# Mutating a nanobody against a helix-turn-helix regulator

The target is a helix-turn-helix transcriptional regulator from Pseudomonadota, possibly a single domain of it: MMTKSKQYIAGQIGRCIAKRRLAANLTQDQVAESLGIGYEAVSRMERGVTIPTIIRLAELADIFGCGIQELIIESSTRADDQSEQIRSMLAQLSKDDRKIILDTVETLYLRLKSP

The starting nanobody, numbered sequentially along its chain, is: QVQLVESGGGLVQAGGSLRLSCAASGNIDDLAAVGWYRQTPGSQRELVATIVMDRSDDAGNTNYVDSVKGRFTISGDNAKNTVYLQMSSLKPEDTAVYYCNLMNALSTSSGEGNYWGQGTQVTVSS

Predicted starting complex, target first:
């Protein structure tokens, strides 16, 4: 049984694995066959029930044709552009004004994240 | 159970354009791969384009077969559960039956948990 913070990390990795598998046009069975394991082991990783080893992540990255970091950290070109835009706006503000913006963003994020 | 309805096929002159639509309904996962395949008589279905649809984020990975890169664009509309294939600069060799495919993220088998539409004919005349 995993703790809550381990469950969150496992969920993040699992979602990244599923996204990269789908981008490669592969089913869970096909990934399982390539790894020599049962489809249920692939399903558990993607659902965040288990955390893959570093070696397993490297094998998955190889199968999907991506970098291992893409299986750990969710990233988006559009999110990167938006982050740079925000950085530019913050650079034009005073220290106190930046804090107001950060607090506001955090408040909105927590409100929108919660069901 | 997922149902797919294709539309937008037809007859068009070489150099012309068509937009195919694939409307999906039923139990679609938050994360799914949706794509277009095409088939001519006597051949296997070939991949044309795919997009990863993510309901929590509208950034999707796209993939194209080389023969259509620069001419075809796949896009999605999460609000309508619909994927589009914009086909431009059409050539007679693009003539085929075009099929929509959806693979749910939690699908466990090749061919199982995959859903196919009935197909729409695209005919490009010279």
């Amino acid at each position: 049984m995993m703790t809550k913070s381990k469950q969150y990390i496992a969920g993040q990795i699992g979602r990244c694995i599923a996204k990269r598998r789908l981008a490669a046009n592969l089913t869970q069975d096909q990934v399982a066959e390539s790894l020599g394991i049962g489809y249920e082991a692939v399903s558990r990783m993607e659902r965040g029930v288990t955390i893959p080893t570093i070696i397993r992540l490297a094998e998955l990255a190889d199968i999907f044709g991506c970098g291992i970091q893409e299986l750990i950290i969710e990233s988006s070109t559009r999110a990167d552009d938006q982050s740079e835009q925000i950085r530019s706006m913050l650079a034009q503000l005073s220290k106190d004004d930046r804090k107001i913006i950060l607090d506001t963003v955090e408040t909105l994020y927590l409100r929108l994240k919660s069901p | 159970q997922v149902q797919l309805v294709e539309s937008g096929g037809g007859l068009v002159q070489a150099g012309g354009s068509l937009r195919l639509s694939c409307a999906a309904s039923g139990n679609i996962d938050d994360l799914a791969a949706v794509g277009w395949y095409r088939q001519t008589p006597g051949s296997q279905r070939e991949l044309v384009a795919t997009i990863v649809m993510d309901r929590s984020d509208d950034a999707g990975n796209t993939n194209y077969v080389d023969s259509v890169k620069g001419r075809f664009t796949i896009s999605g509309d999460n609000a309508k559960n619909t994927v589009y294939l914009q086909m431009s600069s059409l050539k007679p060799e693009d003539t085929a039956v075009y099929y929509c495919n959806l693979m749910n993220a939690l699908s466990t088998s090749s061919g199982e948990g995959n859903y196919w539409g009935q197909g729409t004919q695209v005919t490009v005349s010279s």

Nothing here is measured: the structures are predictions, and each effect comes from comparing computed interfaces.

## CDR1 and CDR2 along the target helix

What does L31F+A33L do? In the binder's CDR1, L31 rests against target A18, K19 and L22, and A33 also lies against L22.

Result: Computed binding drops sharply, so the starting design remains the incumbent, or best design so far. No reliable pose emerges. The added bulk may crowd the helix, though either mutation could be responsible.

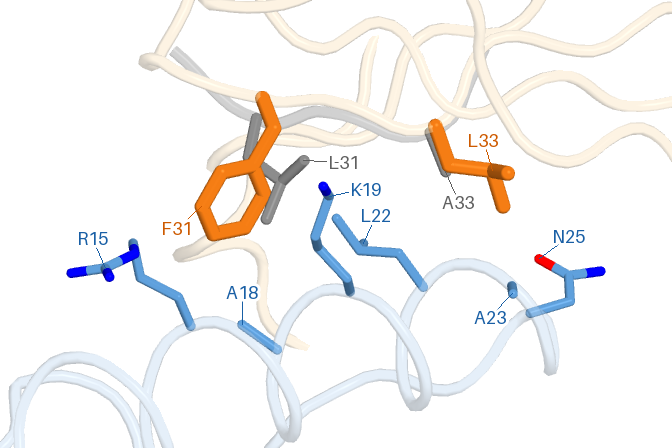
L31F+A33L near target A18, K19 and L22, with old side chains in gray, new ones in orange and target residues in blue. These views use one predicted model apiece and draw its polar contacts as dashes; the text counts only contacts that most of the models share.

How does A32P+A59S fare? Binder A32 only grazes target L22, and A59 in CDR2 only grazes target R78.

Result: The pair is predicted to destabilize the complex greatly and is dropped. The binder has no dependable placement. Such faint contacts do not explain the loss, although proline could distort CDR1.

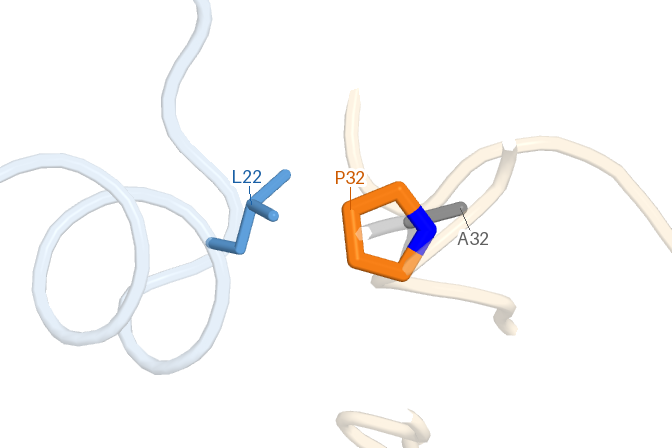
A32P near target L22, with the variant laid onto the earlier design's pose.

## CDR3 and the flanking loops

What about D58E+T108P? Binder D58 forms a salt bridge with target R78, while T108 in CDR3 brushes target Q28, D29 and Y39.

Result: Computed binding goes up, and this candidate becomes the incumbent. E58 keeps the salt bridge and also packs against R78. P108 lies against Y39 and makes a backbone-to-backbone hydrogen bond with D29. Glutamate's reach and proline's rigidity could each contribute.

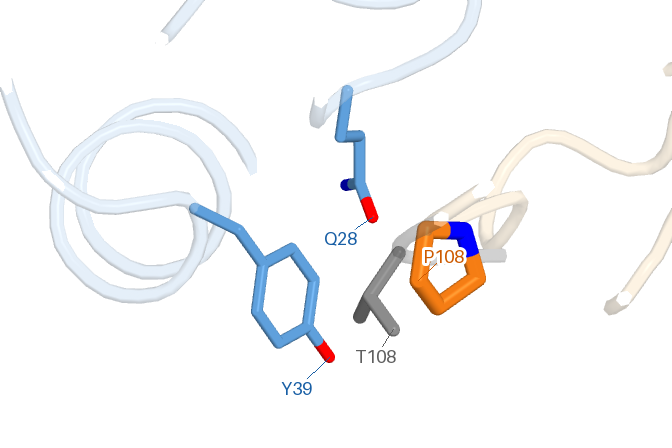
T108P near target Q28 and Y39.

Does L106Q+S107H change anything? Binder L106 scarcely meets target Q28 and Y39. S107 hydrogen-bonds to target R21 and pairs its backbone with that of Q28.

Result: Predicted binding is about level, and the incumbent stays. Q106 packs against target R47, and H107 against T27 and Q28. The new packing may simply offset the serine's lost hydrogen bonds.

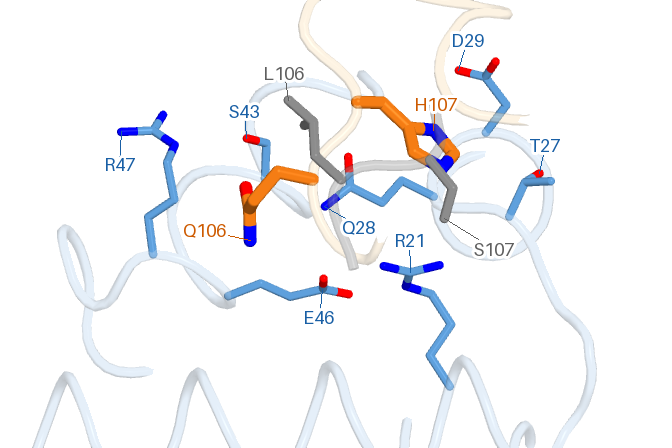
L106Q+S107H near target R21, T27, Q28 and R47.

What happens with L31Q alone? In the incumbent, binder L31 sits against target K19.

Result: This mutation is expected to hurt and is not kept. Q31 hydrogen-bonds to the backbone of target R15, but that arginine loses its salt bridge with binder D54 and its hydrogen bond with S56. Leucine probably fits better against the hydrocarbon part of K19 and leaves the nearby polar network undisturbed.

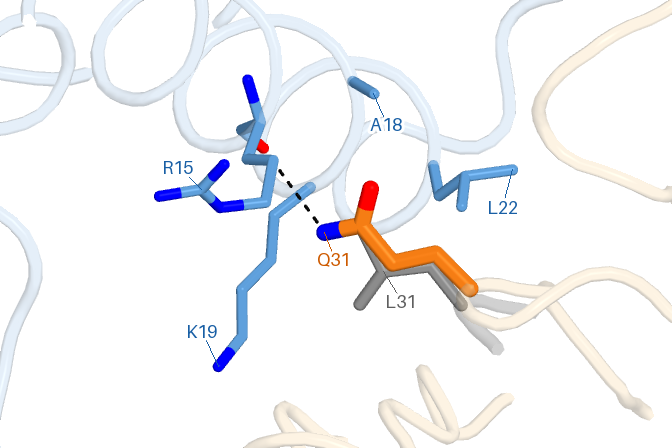
L31Q near target R15, A18, K19 and L22.

How does the complex respond to E58S+N114Y? Binder E58 has its salt bridge and packing with target R78, and N114 in CDR3 makes only glancing contact with target T27.

Result: A large fall in computed binding rules the pair out, and the pose is uncertain. Serine cannot form the salt bridge, which is a plausible cause, but the bulky tyrosine may matter too.

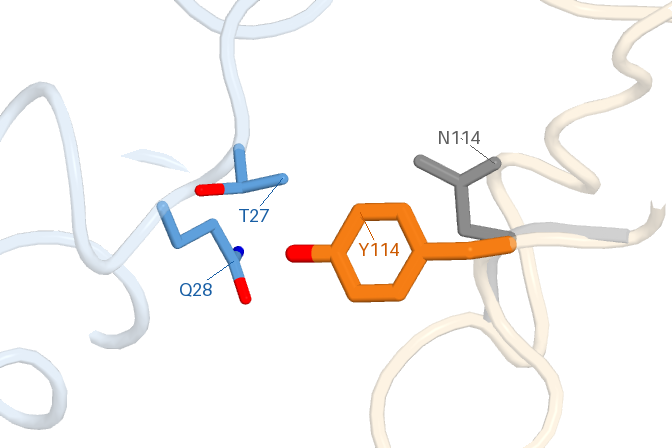
N114Y near target T27 and Q28, with the variant laid onto the earlier design's pose.

What is the effect of A105R? Binder A105 in CDR3 hydrogen-bonds through its backbone to target R21.

Result: The arginine is predicted to stabilize the complex, making this the new incumbent. R105 keeps the bond to R21, packs against target R15 and A18, and hydrogen-bonds to the backbone of E46. Binder D30 also gains a salt bridge with R15. The long side chain seems to reach surface that alanine cannot, and D30 may ease the repulsion between the neighboring arginines.

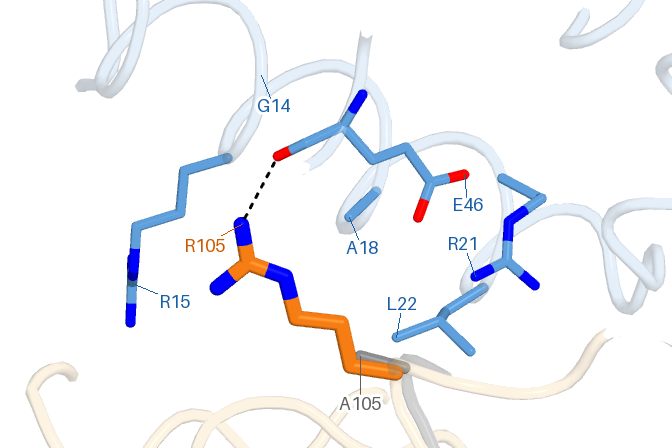
A105R near target R15, A18, R21 and E46.

Where does S56Y+P108H lead? Binder S56 in CDR2 now only skims target R15 and E74. P108 has its backbone bond to target D29 and lies against Y39.

Result: Computed binding goes down, so neither mutation stays. Y56 hardly reaches R15. H108 packs against D29 and Y39 without the backbone bond, although binder S109 gains a backbone hydrogen bond to D29. Proline may shape this loop better, but the tyrosine could share the blame.

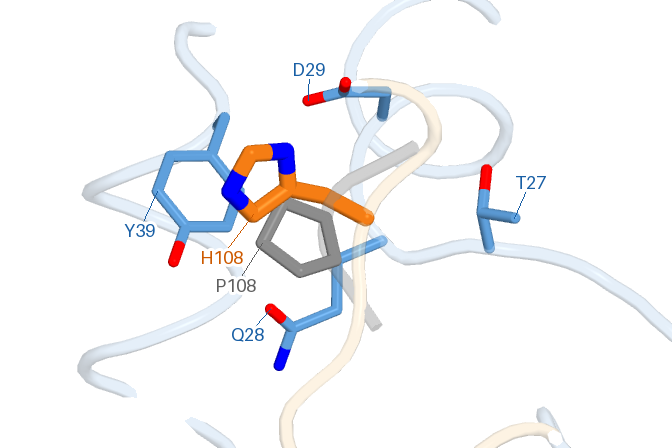
P108H near target D29 and Y39.

## The rim around target L22 and N25

Does A32S make a difference? Binder A32 has only a faint contact with target L22.

Result: The predicted stability of the complex is essentially unchanged, and A32 is retained. S32 is just as marginal against L22, so the added hydroxyl appears to find nothing useful.

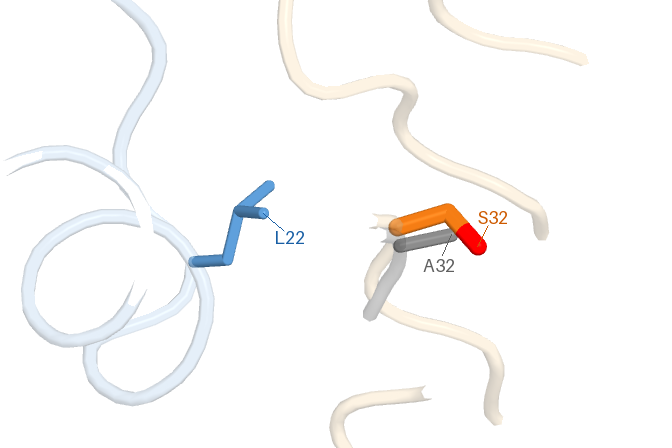
A32S near target L22.

And T50V? Binder T50 in CDR2 lightly touches N25, in a target loop.

Result: Valine is expected to hurt badly and is discarded. V50 has no consistent contact with the target. The two side chains are similar in size, so threonine's hydroxyl may support the local structure, but the contacts do not account for so large a loss.

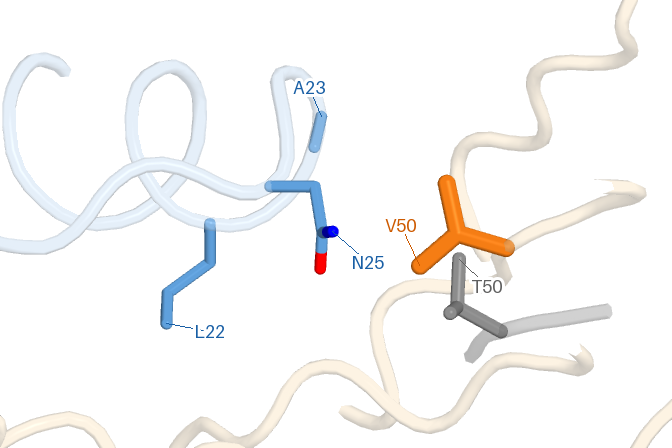
T50V near target L22, A23 and N25.

## The surface around target R15 and its neighbors

What follows from D30S+P108L? Binder D30 in CDR1 forms a salt bridge with target R15, and P108 engages target D29 and Y39.

Result: Computed binding falls steeply, and the incumbent holds. S30 has no steady partner, while L108 packs against D29 and Y39 without the backbone bond. Binder L31 shifts from target R15 to L22, R105 hydrogen-bonds to the backbone of target G14, and S109 bonds to target T27. These gains apparently cannot offset losing the charge pair, the proline, or both.

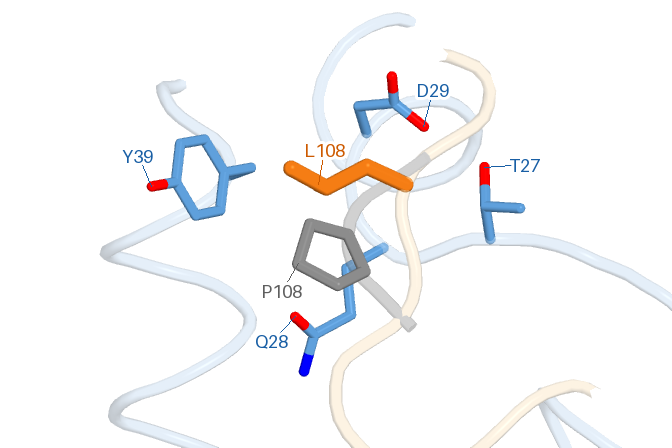
P108L near target D29 and Y39.

What does R105G do? Binder R105 lies against target R15 and A18, close to R15's like charge, and hydrogen-bonds to R21 and the E46 backbone.

Result: Glycine is predicted to destabilize the complex severely, so R105 stays. No trustworthy pose is found. The side-chain contacts are necessarily gone, but alanine supported a pose earlier, so glycine's flexibility may also loosen CDR3.

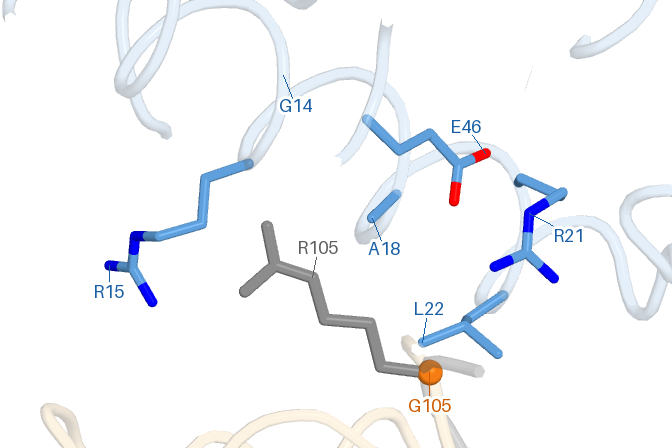
R105G near target R15, A18, R21 and E46.

How about D30N+R105I? Binder D30 and R105 both meet target R15, and R105 also contacts A18, R21 and E46.

Result: Down goes computed binding, by a wide margin, and the pair is set aside. The binder's position is unresolved. Asparagine lacks the charge for a salt bridge, and branched isoleucine lacks arginine's reach and polar tip. Either could underlie the loss.

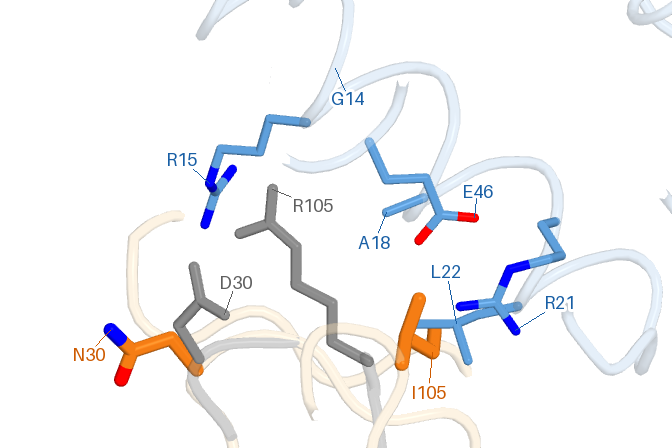
D30N+R105I near target R15, A18, R21 and E46, with the variant laid onto the earlier design's pose.

## The patch at target L22 and A23

What comes of D30Y+V52R? Binder D30 pairs with target R15, and V52 in CDR2 nestles against target L22 and A23.

Result: Together they are expected to hurt a great deal, and neither is kept. The prediction settles on no clear pose. Tyrosine removes a negative charge, while arginine puts a large cation on a nonpolar patch near target K19 and R20. Both are plausible causes.

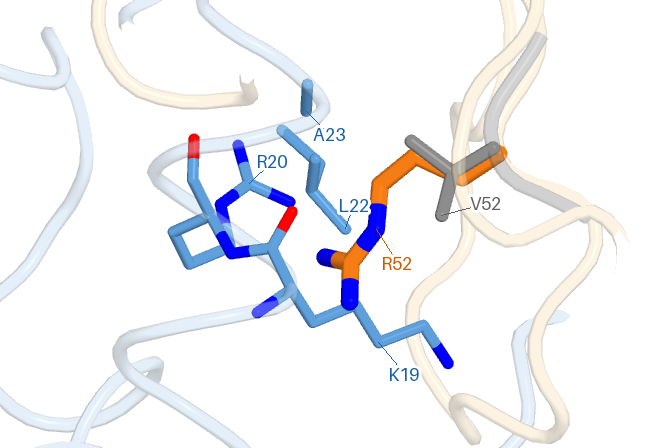
V52R near target K19, R20, L22 and A23, with the variant laid onto the earlier design's pose.

What does A33L+L106H bring? Binder A33 rests on target L22, and L106 only brushes target Q28.

Result: The pair is predicted to stabilize the complex and becomes the incumbent. L33 packs against both L22 and N25, H106 remains marginal at Q28, and binder E58 picks up packing against target R78. Fuller coverage by L33 is the likelier explanation, though it is not tested alone. This also casts suspicion on L31F in the first candidate, although the background differs.

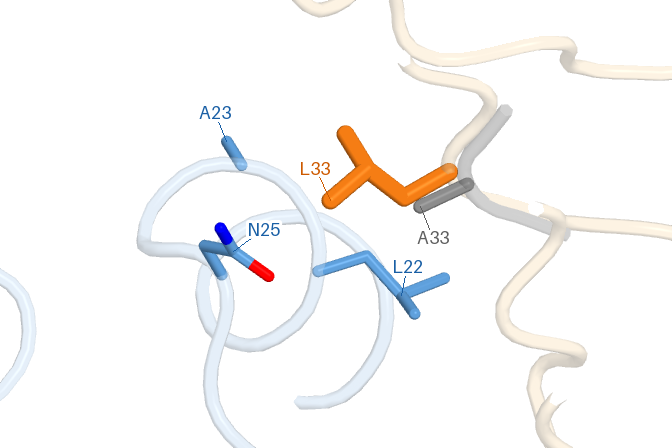
A33L near target L22, A23 and N25.

## The whole interface

The best design carries A33L+D58E+A105R+L106H+T108P. Its computed binding is far above that of the start, and its interface is predicted with confidence.

Its sequence is: QVQLVESGGGLVQAGGSLRLSCAASGNIDDLALVGWYRQTPGSQRELVATIVMDRSDEAGNTNYVDSVKGRFTISGDNAKNTVYLQMSSLKPEDTAVYYCNLMNRHSPSSGEGNYWGQGTQVTVSS

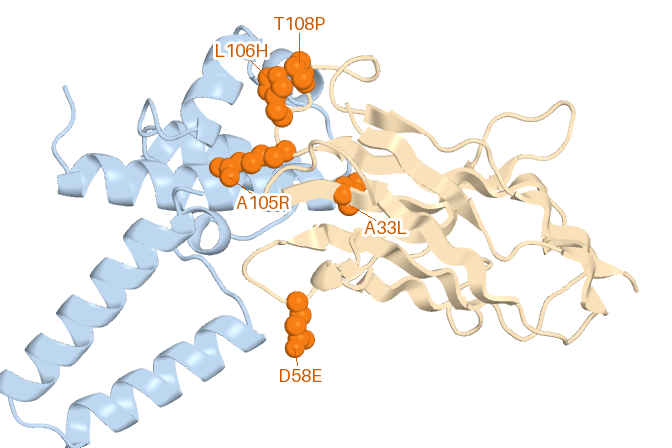
The final complex, with the target in pale blue, the binder in pale orange and side chains that differ from the start as orange spheres.

What does this target want from a binder? The predictions favor nonpolar side chains along the target helix from A18 to A23 and the loop that follows. Binder L31, L33, V52 and M103 supply them, while framework Y37 hydrogen-bonds to target N25.

Around that core, the predictions favor acidic residues facing the target's positive charges. Binder D30 pairs with target R15, D54 with R15 and K19, and D57 with K19. S56 adds a hydrogen bond to R15, and E58 lies against R78.

In CDR3, the preferred residue at 105 is arginine, which spans target R15, A18 and the E46 backbone. Binder S107 and P108 make backbone hydrogen bonds with target Q28 and D29, and the proline also rests on Y39.

The single mutations argue against glutamine at binder position 31, valine at 50 and glycine at 105. Removing the acid at 30 or 58, replacing P108, or introducing F31, P32 or R52 also goes with weaker predicted binding, but that evidence comes only from paired mutations.